# Fitting a nanobody loop to ribonuclease VapC12

The site on ribonuclease VapC12 from Actinomycetes mixes hydrophobic helical surface with exposed backbone, polar side chains and charges. A binder has to cover the nonpolar part without depriving the polar groups of hydrogen-bond partners. Ours is a nanobody of 125 residues. All structures and outcomes here come from computation rather than measurement.

Target sequence: MIVLDASAAVELMLTTPAGAAVARRLRGETVHAPAHFDVEVIGAIRQAVVRQLISDHEGLVVVVNFLSLPVRRWPLKPFTQRAYQLRSTHTVADGAYVALAEGLGVPLITCDGRLAQSHGHNAEIELVA

Starting nanobody: QVQLVESGGGSVQAGGSLRLSCAASGRTSSIYAMAWFRQAPGKERENVAVIIISDGRAYYAESVKGRFTISRDNAKNTVYLQMNSLKPEDTAVYYCAALELPILRLSNENFYDYWGQGTQVTVSS

Structure prediction before any mutation:
Amino acid sequence: MIVLDASAAVELMLTTPAGAAVARRLRGETVHAPAHFDVEVIGAIRQAVVRQLISDHEGLVVVVNFLSLPVRRWPLKPFTQRAYQLRSTHTVADGAYVALAEGLGVPLITCDGRLAQSHGHNAEIELVA
Amino acid sequence: QVQLVESGGGSVQAGGSLRLSCAASGRTSSIYAMAWFRQAPGKERENVAVIIISDGRAYYAESVKGRFTISRDNAKNTVYLQMNSLKPEDTAVYYCAALELPILRLSNENFYDYWGQGTQVTVSS
Repeated sequence: MIVLDASAAVELMLTTPAGAAVARRLRGETVHAPAHFDVEVIGAIRQAVVRQLISDHEGLVVVVNFLSLPVRRWPLKPFTQRAYQLRSTHTVADGAYVALAEGLGVPLITCDGRLAQSHGHNAEIELVA
Repeated sequence: QVQLVESGGGSVQAGGSLRLSCAASGRTSSIYAMAWFRQAPGKERENVAVIIISDGRAYYAESVKGRFTISRDNAKNTVYLQMNSLKPEDTAVYYCAALELPILRLSNENFYDYWGQGTQVTVSS
């Protein structure tokens, strides 16, 4: 059981070299994310098209394929207070991932080195590169 | 856990045909796509064809388009590669592979979770 953040999901979905490491790390795991995960991933896919990392057509395909990724989504409300408590070192969006990982007692899988080096919380954050 | 077993390899003269089979067993309901890869001596392994298990959409490497056809029999958990108009450059070990995740670039071997042992295809002039 793991929590997956948007950075790792995007690397996976776009089949980058880091995405291959994410795929190996997810093998045999149940995957969890807070509800804003979907907006963050779709936003990152849009940005990948804007940056010409993928074509317009590829962006449409990736969005559809992302709907098939087996992830359990969690409502944000139970994690809002904890995410706010983490505000001095984390964005509220990142704080919700950390709060979910703390609440489930499972690792948070990320490709964001800044999040992986963060302190002031009880989550195990695992950088995958 | 999925196991893949290839069969149908062999020797054939140029212009001939072969049909490869890949039988999947175990937790086959988790499979999103199945693919054929091939590796010629001294070369890197390359994607030949991919099929999406749920709907049968198929994708081909440019070098085999119009000559090779990938198909599925979901009742038998088996995927086939019909190889027509074979050329000496098609000589390789052919590997079946299975993918669980619905990724963008289905030809990237690094994302495939399960692999068969391979079957030799030899095309003589």

Numbering is sequential along each chain and follows no antibody scheme. Substitutions are always in the binder, and each design is built on and compared with the reference, the best design so far.

Initially the binder engages through its CDR3 loop. L101, P102, I103, L104 and F111 lie against the target, while R105 and D113 form salt bridges with target E58 and R27, respectively.

## 1. P102I and R105K

With P102I and R105K, the modelled interface deteriorates sharply. In the reference, P102 rests on target N65, S68 and L69, and R105 pairs with target E58. The variant has no reliable pose. Isoleucine removes proline's backbone constraint and lysine alters the salt-bridge geometry, but either could be responsible.

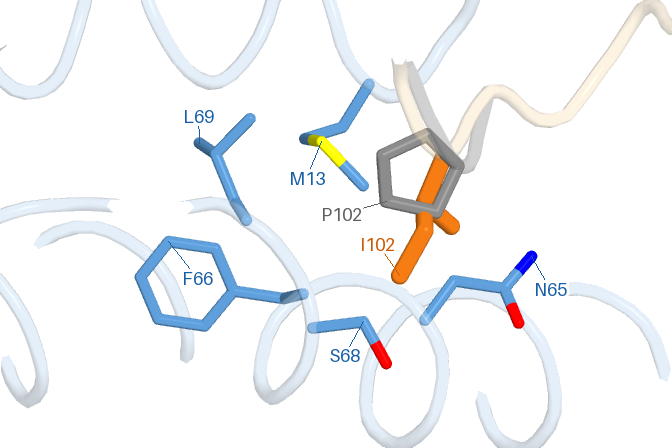
P102I laid onto the earlier design's pose near target M13, N65, S68 and L69, with the old side chain gray, the new one orange and target residues blue. Here and below, any dashes link polar atoms that lie close in one sampled model; the discussion ignores those that don't recur across predictions.

## 2. R105Y and N108S

R105Y with N108S is expected to enhance affinity. Tyrosine replaces the salt bridge to target E58 with a hydrogen bond and lies against both E58 and T15. Position 108 grazes T15 before and after. The backbones of binder Y105 and L104 gain hydrogen bonds to target T15, and binder Y32 gains one to target N65. The contacts point to tyrosine, though its effect is not isolated. This design becomes the reference.

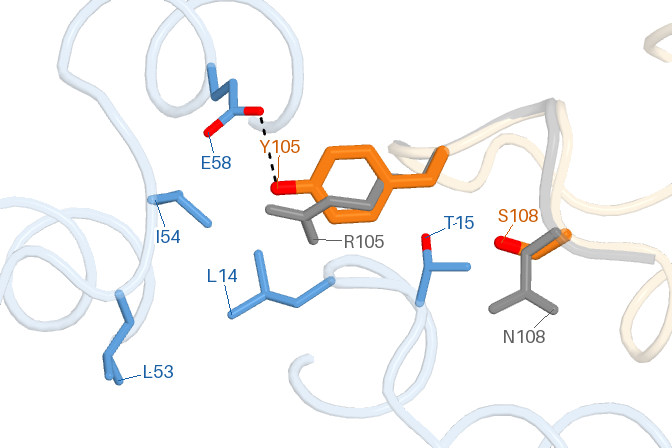
R105Y and N108S, with target L14, T15, I54 and E58.

## 3. L104R and F111V

Combining L104R and F111V is expected to reduce affinity greatly, and no dependable pose emerges. L104 had nestled among target L14, E58, V61 and V62, while F111 covered target L12, T15, G19, A20 and A23. A charge in the first, largely nonpolar patch or a smaller side chain on the second could each be costly.

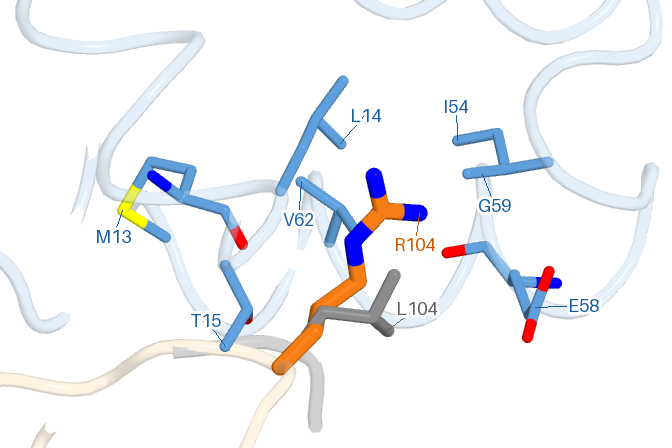
L104R laid onto the earlier design's pose, near target M13, L14, E58 and V62.

## 4. F111L

F111L alone makes the modelled interface deteriorate severely, leaving no credible pose. Leucine is still hydrophobic, so that property is apparently insufficient. The small target residues G19 and A20 probably offer a flat surface that suits a ring better than a branched chain.

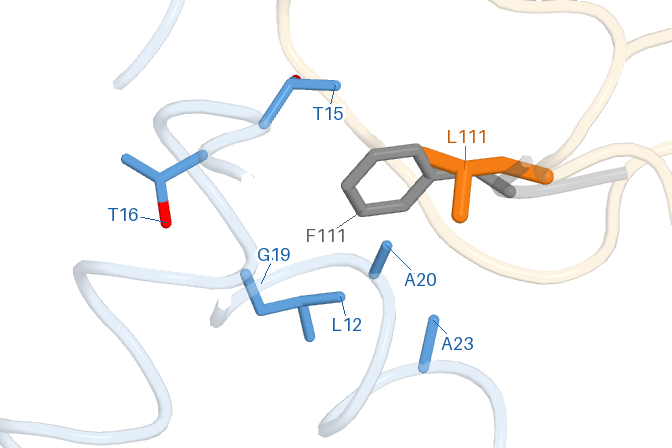
F111L beside target L12, T15, G19, A20 and A23.

## 5. L101W

L101W is expected to enhance affinity greatly. Leucine reaches only target L12 and A23. Tryptophan keeps these and extends to L26, V31, L69 and P70, probably filling a hydrophobic hollow that leucine left partly empty. Binder E100 gains a hydrogen bond to the backbone of target G28, while binder I103 loses its backbone bond to target N65. W101 joins the reference.

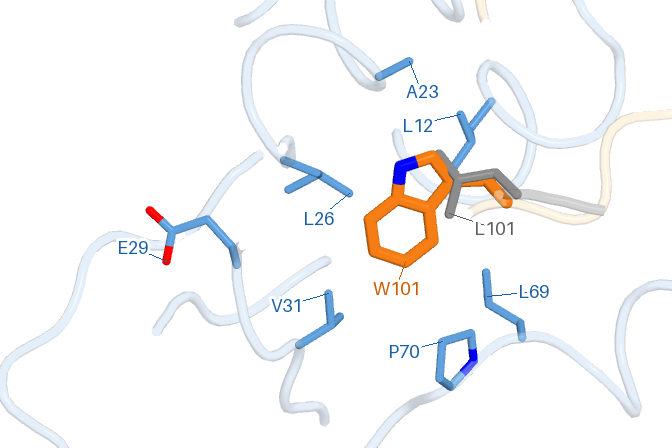
L101W among target L12, A23, L26, V31, L69 and P70.

## 6. P102S and N110K

The modelled interface deteriorates steeply with P102S and N110K, and the binder cannot be placed reliably. Serine gives up the ring that lay against target N65, S68 and L69. Lysine adds charge where asparagine only brushed target A20. Proline's larger role makes its loss the likelier cause, but this remains an inference.

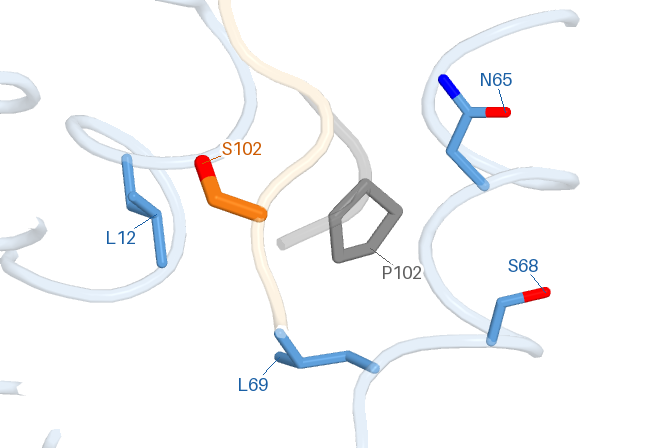
P102S laid onto the earlier design's pose, near target L12, N65, S68 and L69.

## 7. F111H

For F111H, a large reduction in affinity is expected. No trustworthy pose replaces the one in which phenylalanine covered the target surface around G19 and A20. Histidine is flat but smaller and more polar, which suggests that ring size and nonpolar character matter along with shape.

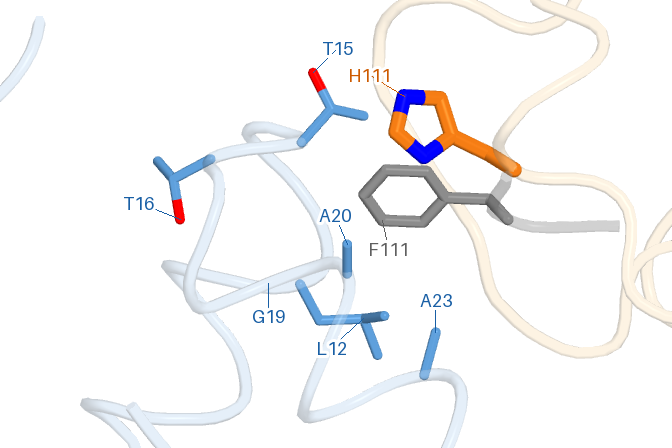
F111H near target L12, T15, G19, A20 and A23.

## 8. S107E

S107E leaves the modelled interface essentially unchanged. Neither serine nor glutamate makes lasting contact with the target, so the new charge has no evident partner. The reference keeps S107.

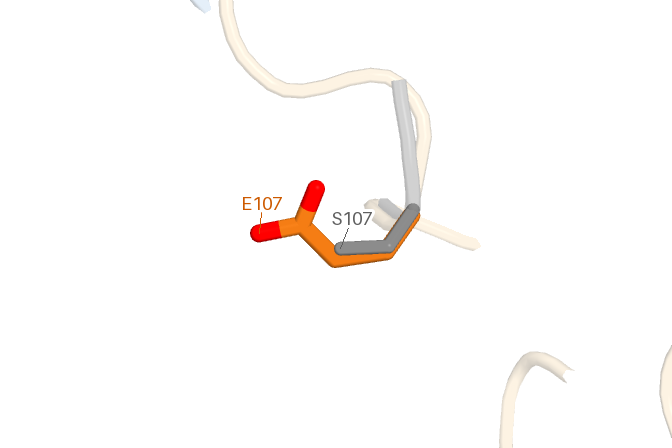
S107E, with no target residue close enough to be drawn.

## 9. N110H

With N110H, expected affinity stays about the same. Asparagine skims target A20, and histidine skims A20 and R24. Such glancing contacts probably bury too little surface to matter, and the substitution is not kept.

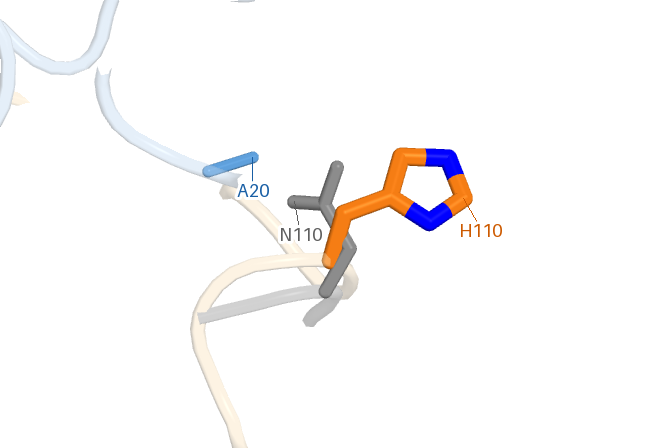
N110H beside target A20.

## 10. F111I

F111I causes the modelled interface to deteriorate drastically, with no dependable pose. Like leucine, isoleucine offers a branched hydrocarbon where the ring lay across the target helix at G19, A20 and A23. The result supports a need for a broad, flat, nonpolar face.

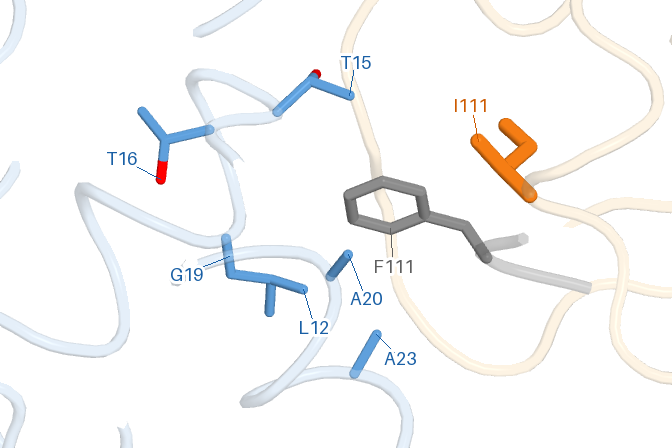
F111I near target L12, T15, G19, A20 and A23.

## 11. Y32H and S108D

Together, Y32H and S108D make little difference to expected affinity. In CDR1, histidine loses tyrosine's contact with target S68. Aspartate sits more firmly against target T15 than serine did, while binder I103 loses touch with T15. These shifts may offset each other or may each be minor. The reference stands.

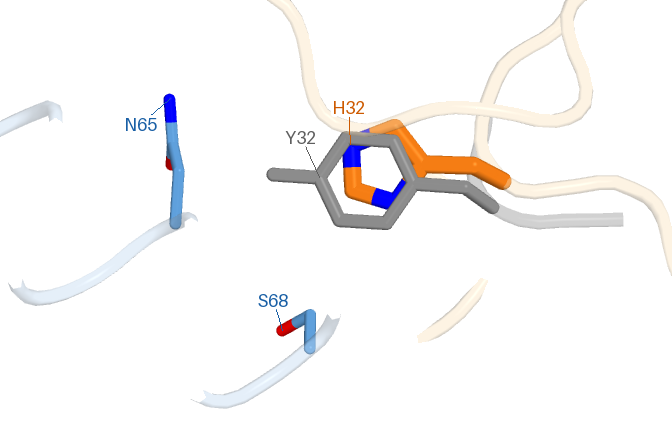
Y32H near target N65 and S68.

## 12. P102F and F111R

P102F with F111R is expected to reduce affinity sharply, and no credible pose remains. A bulky ring replaces the compact proline beside target N65, S68 and L69, and a charged chain replaces the ring over target G19 and A20. Given the single substitutions at 111, losing F111 could suffice, so we learn little about position 102.

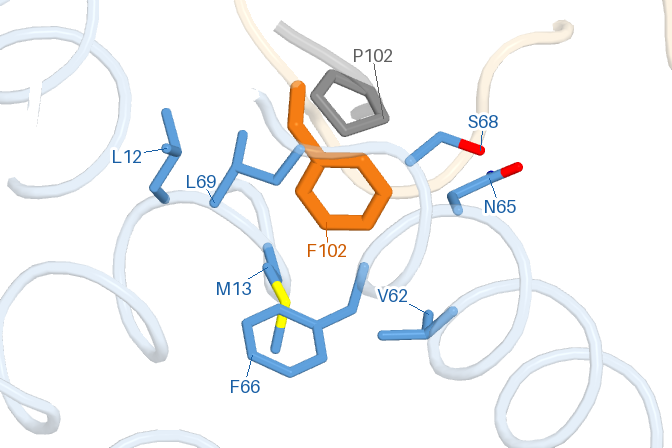
P102F among target L12, M13, V62, N65, S68 and L69.

## 13. W101I and Y105R

Under W101I and Y105R, the modelled interface deteriorates greatly. Isoleucine reaches only target L12 and A23, as leucine did. Arginine restores the salt bridge to target E58 and bonds to the backbone of target L14, and binder P102 gains a backbone bond to target N65. However, binder Y32, E100 and I103 lose contacts with target S68, G28 and L12, respectively. The polar gains apparently cannot repay the lost packing. Design 5 implicates position 101, though both substitutions may contribute.

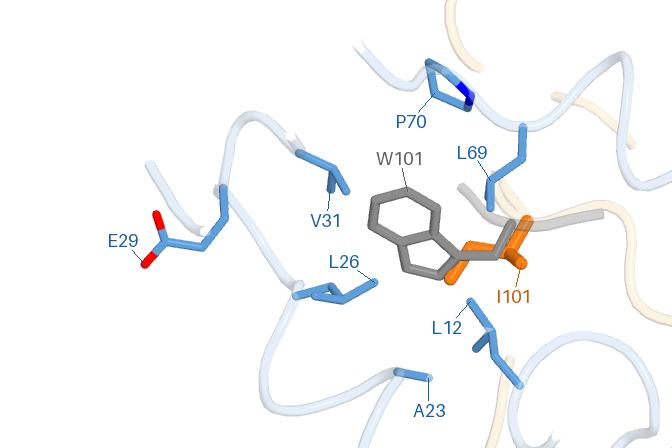
W101I among target L12, A23, L26, V31, L69 and P70.

## 14. E100F and N110D

The modelled interface improves with E100F and N110D. Phenylalanine gives up glutamate's hydrogen bond to the backbone of target G28 and finds no stable contact, while aspartate grazes target A20 as asparagine did. The contacts do not explain the gain, and neither substitution can be credited alone. Both enter the reference.

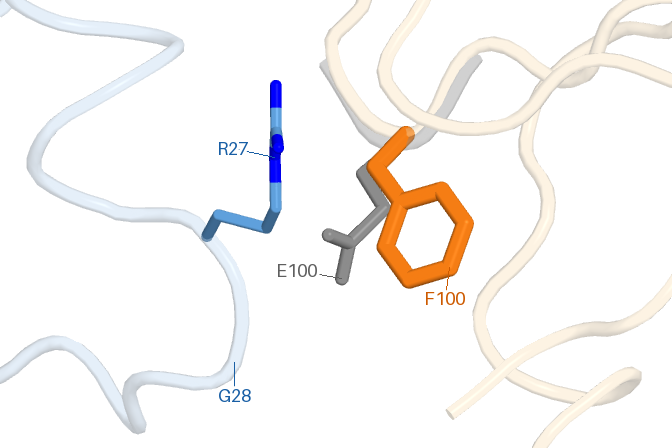
E100F near target R27 and G28.

## 15. Y32F

Y32F is expected to reduce affinity. Tyrosine touches target S68, and phenylalanine touches both N65 and S68. Binder F111 regains contact with target A23, but binder P102 loses target S68 and binder Y114 loses target R27. Small shifts in CDR3 may explain the cost, as the reference shows no hydrogen bond from the Y32 hydroxyl to the target. Y32 stays.

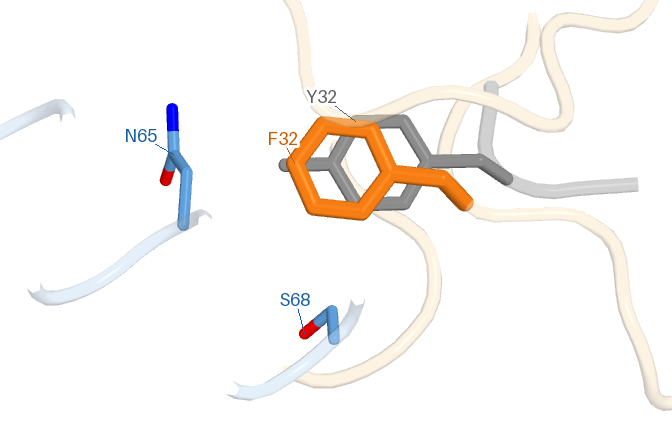
Y32F beside target N65 and S68.

## The final design

Design 14 is the best overall, carrying E100F, L101W, R105Y, N108S and N110D. Its interface is modelled with confidence, and its expected affinity is far higher than that of the starting nanobody.

Final nanobody: QVQLVESGGGSVQAGGSLRLSCAASGRTSSIYAMAWFRQAPGKERENVAVIIISDGRAYYAESVKGRFTISRDNAKNTVYLQMNSLKPEDTAVYYCAALFWPILYLSSEDFYDYWGQGTQVTVSS

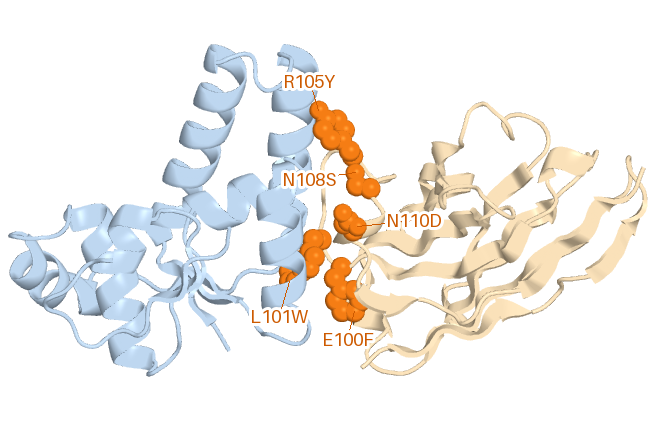
The whole final complex, with the target pale blue, the binder pale orange and side chains that differ from the start as orange spheres.

## What this target wants

The predictions favor a CDR3 with two aromatic anchors. Tryptophan at 101 fills the hollow lined by target L12, A23, L26, V31, L69 and P70. Phenylalanine at 111 covers target L12, T15, G19 and A20, and leucine, isoleucine and histidine all fare far worse there.

Between these anchors, the favored designs keep proline at 102, hydrophobic I103 and L104, and tyrosine at 105 hydrogen-bonded to target E58. Backbone bonds tie this stretch to target M13 and T15. The evidence at 102, 104 and 105 comes only from paired substitutions, and 103 is never varied. Also unvaried are binder D113, which forms a salt bridge with target R27, and binder Y114, which rests against it.

At the edge, tyrosine is preferred to phenylalanine at 32, while 107, 108 and 110 appear more tolerant. F100 and D110 are favored as a pair, for unclear reasons. Above all, the predictions argue against shrinking either aromatic anchor, making 111 polar, or giving up broad nonpolar packing in exchange for a salt bridge.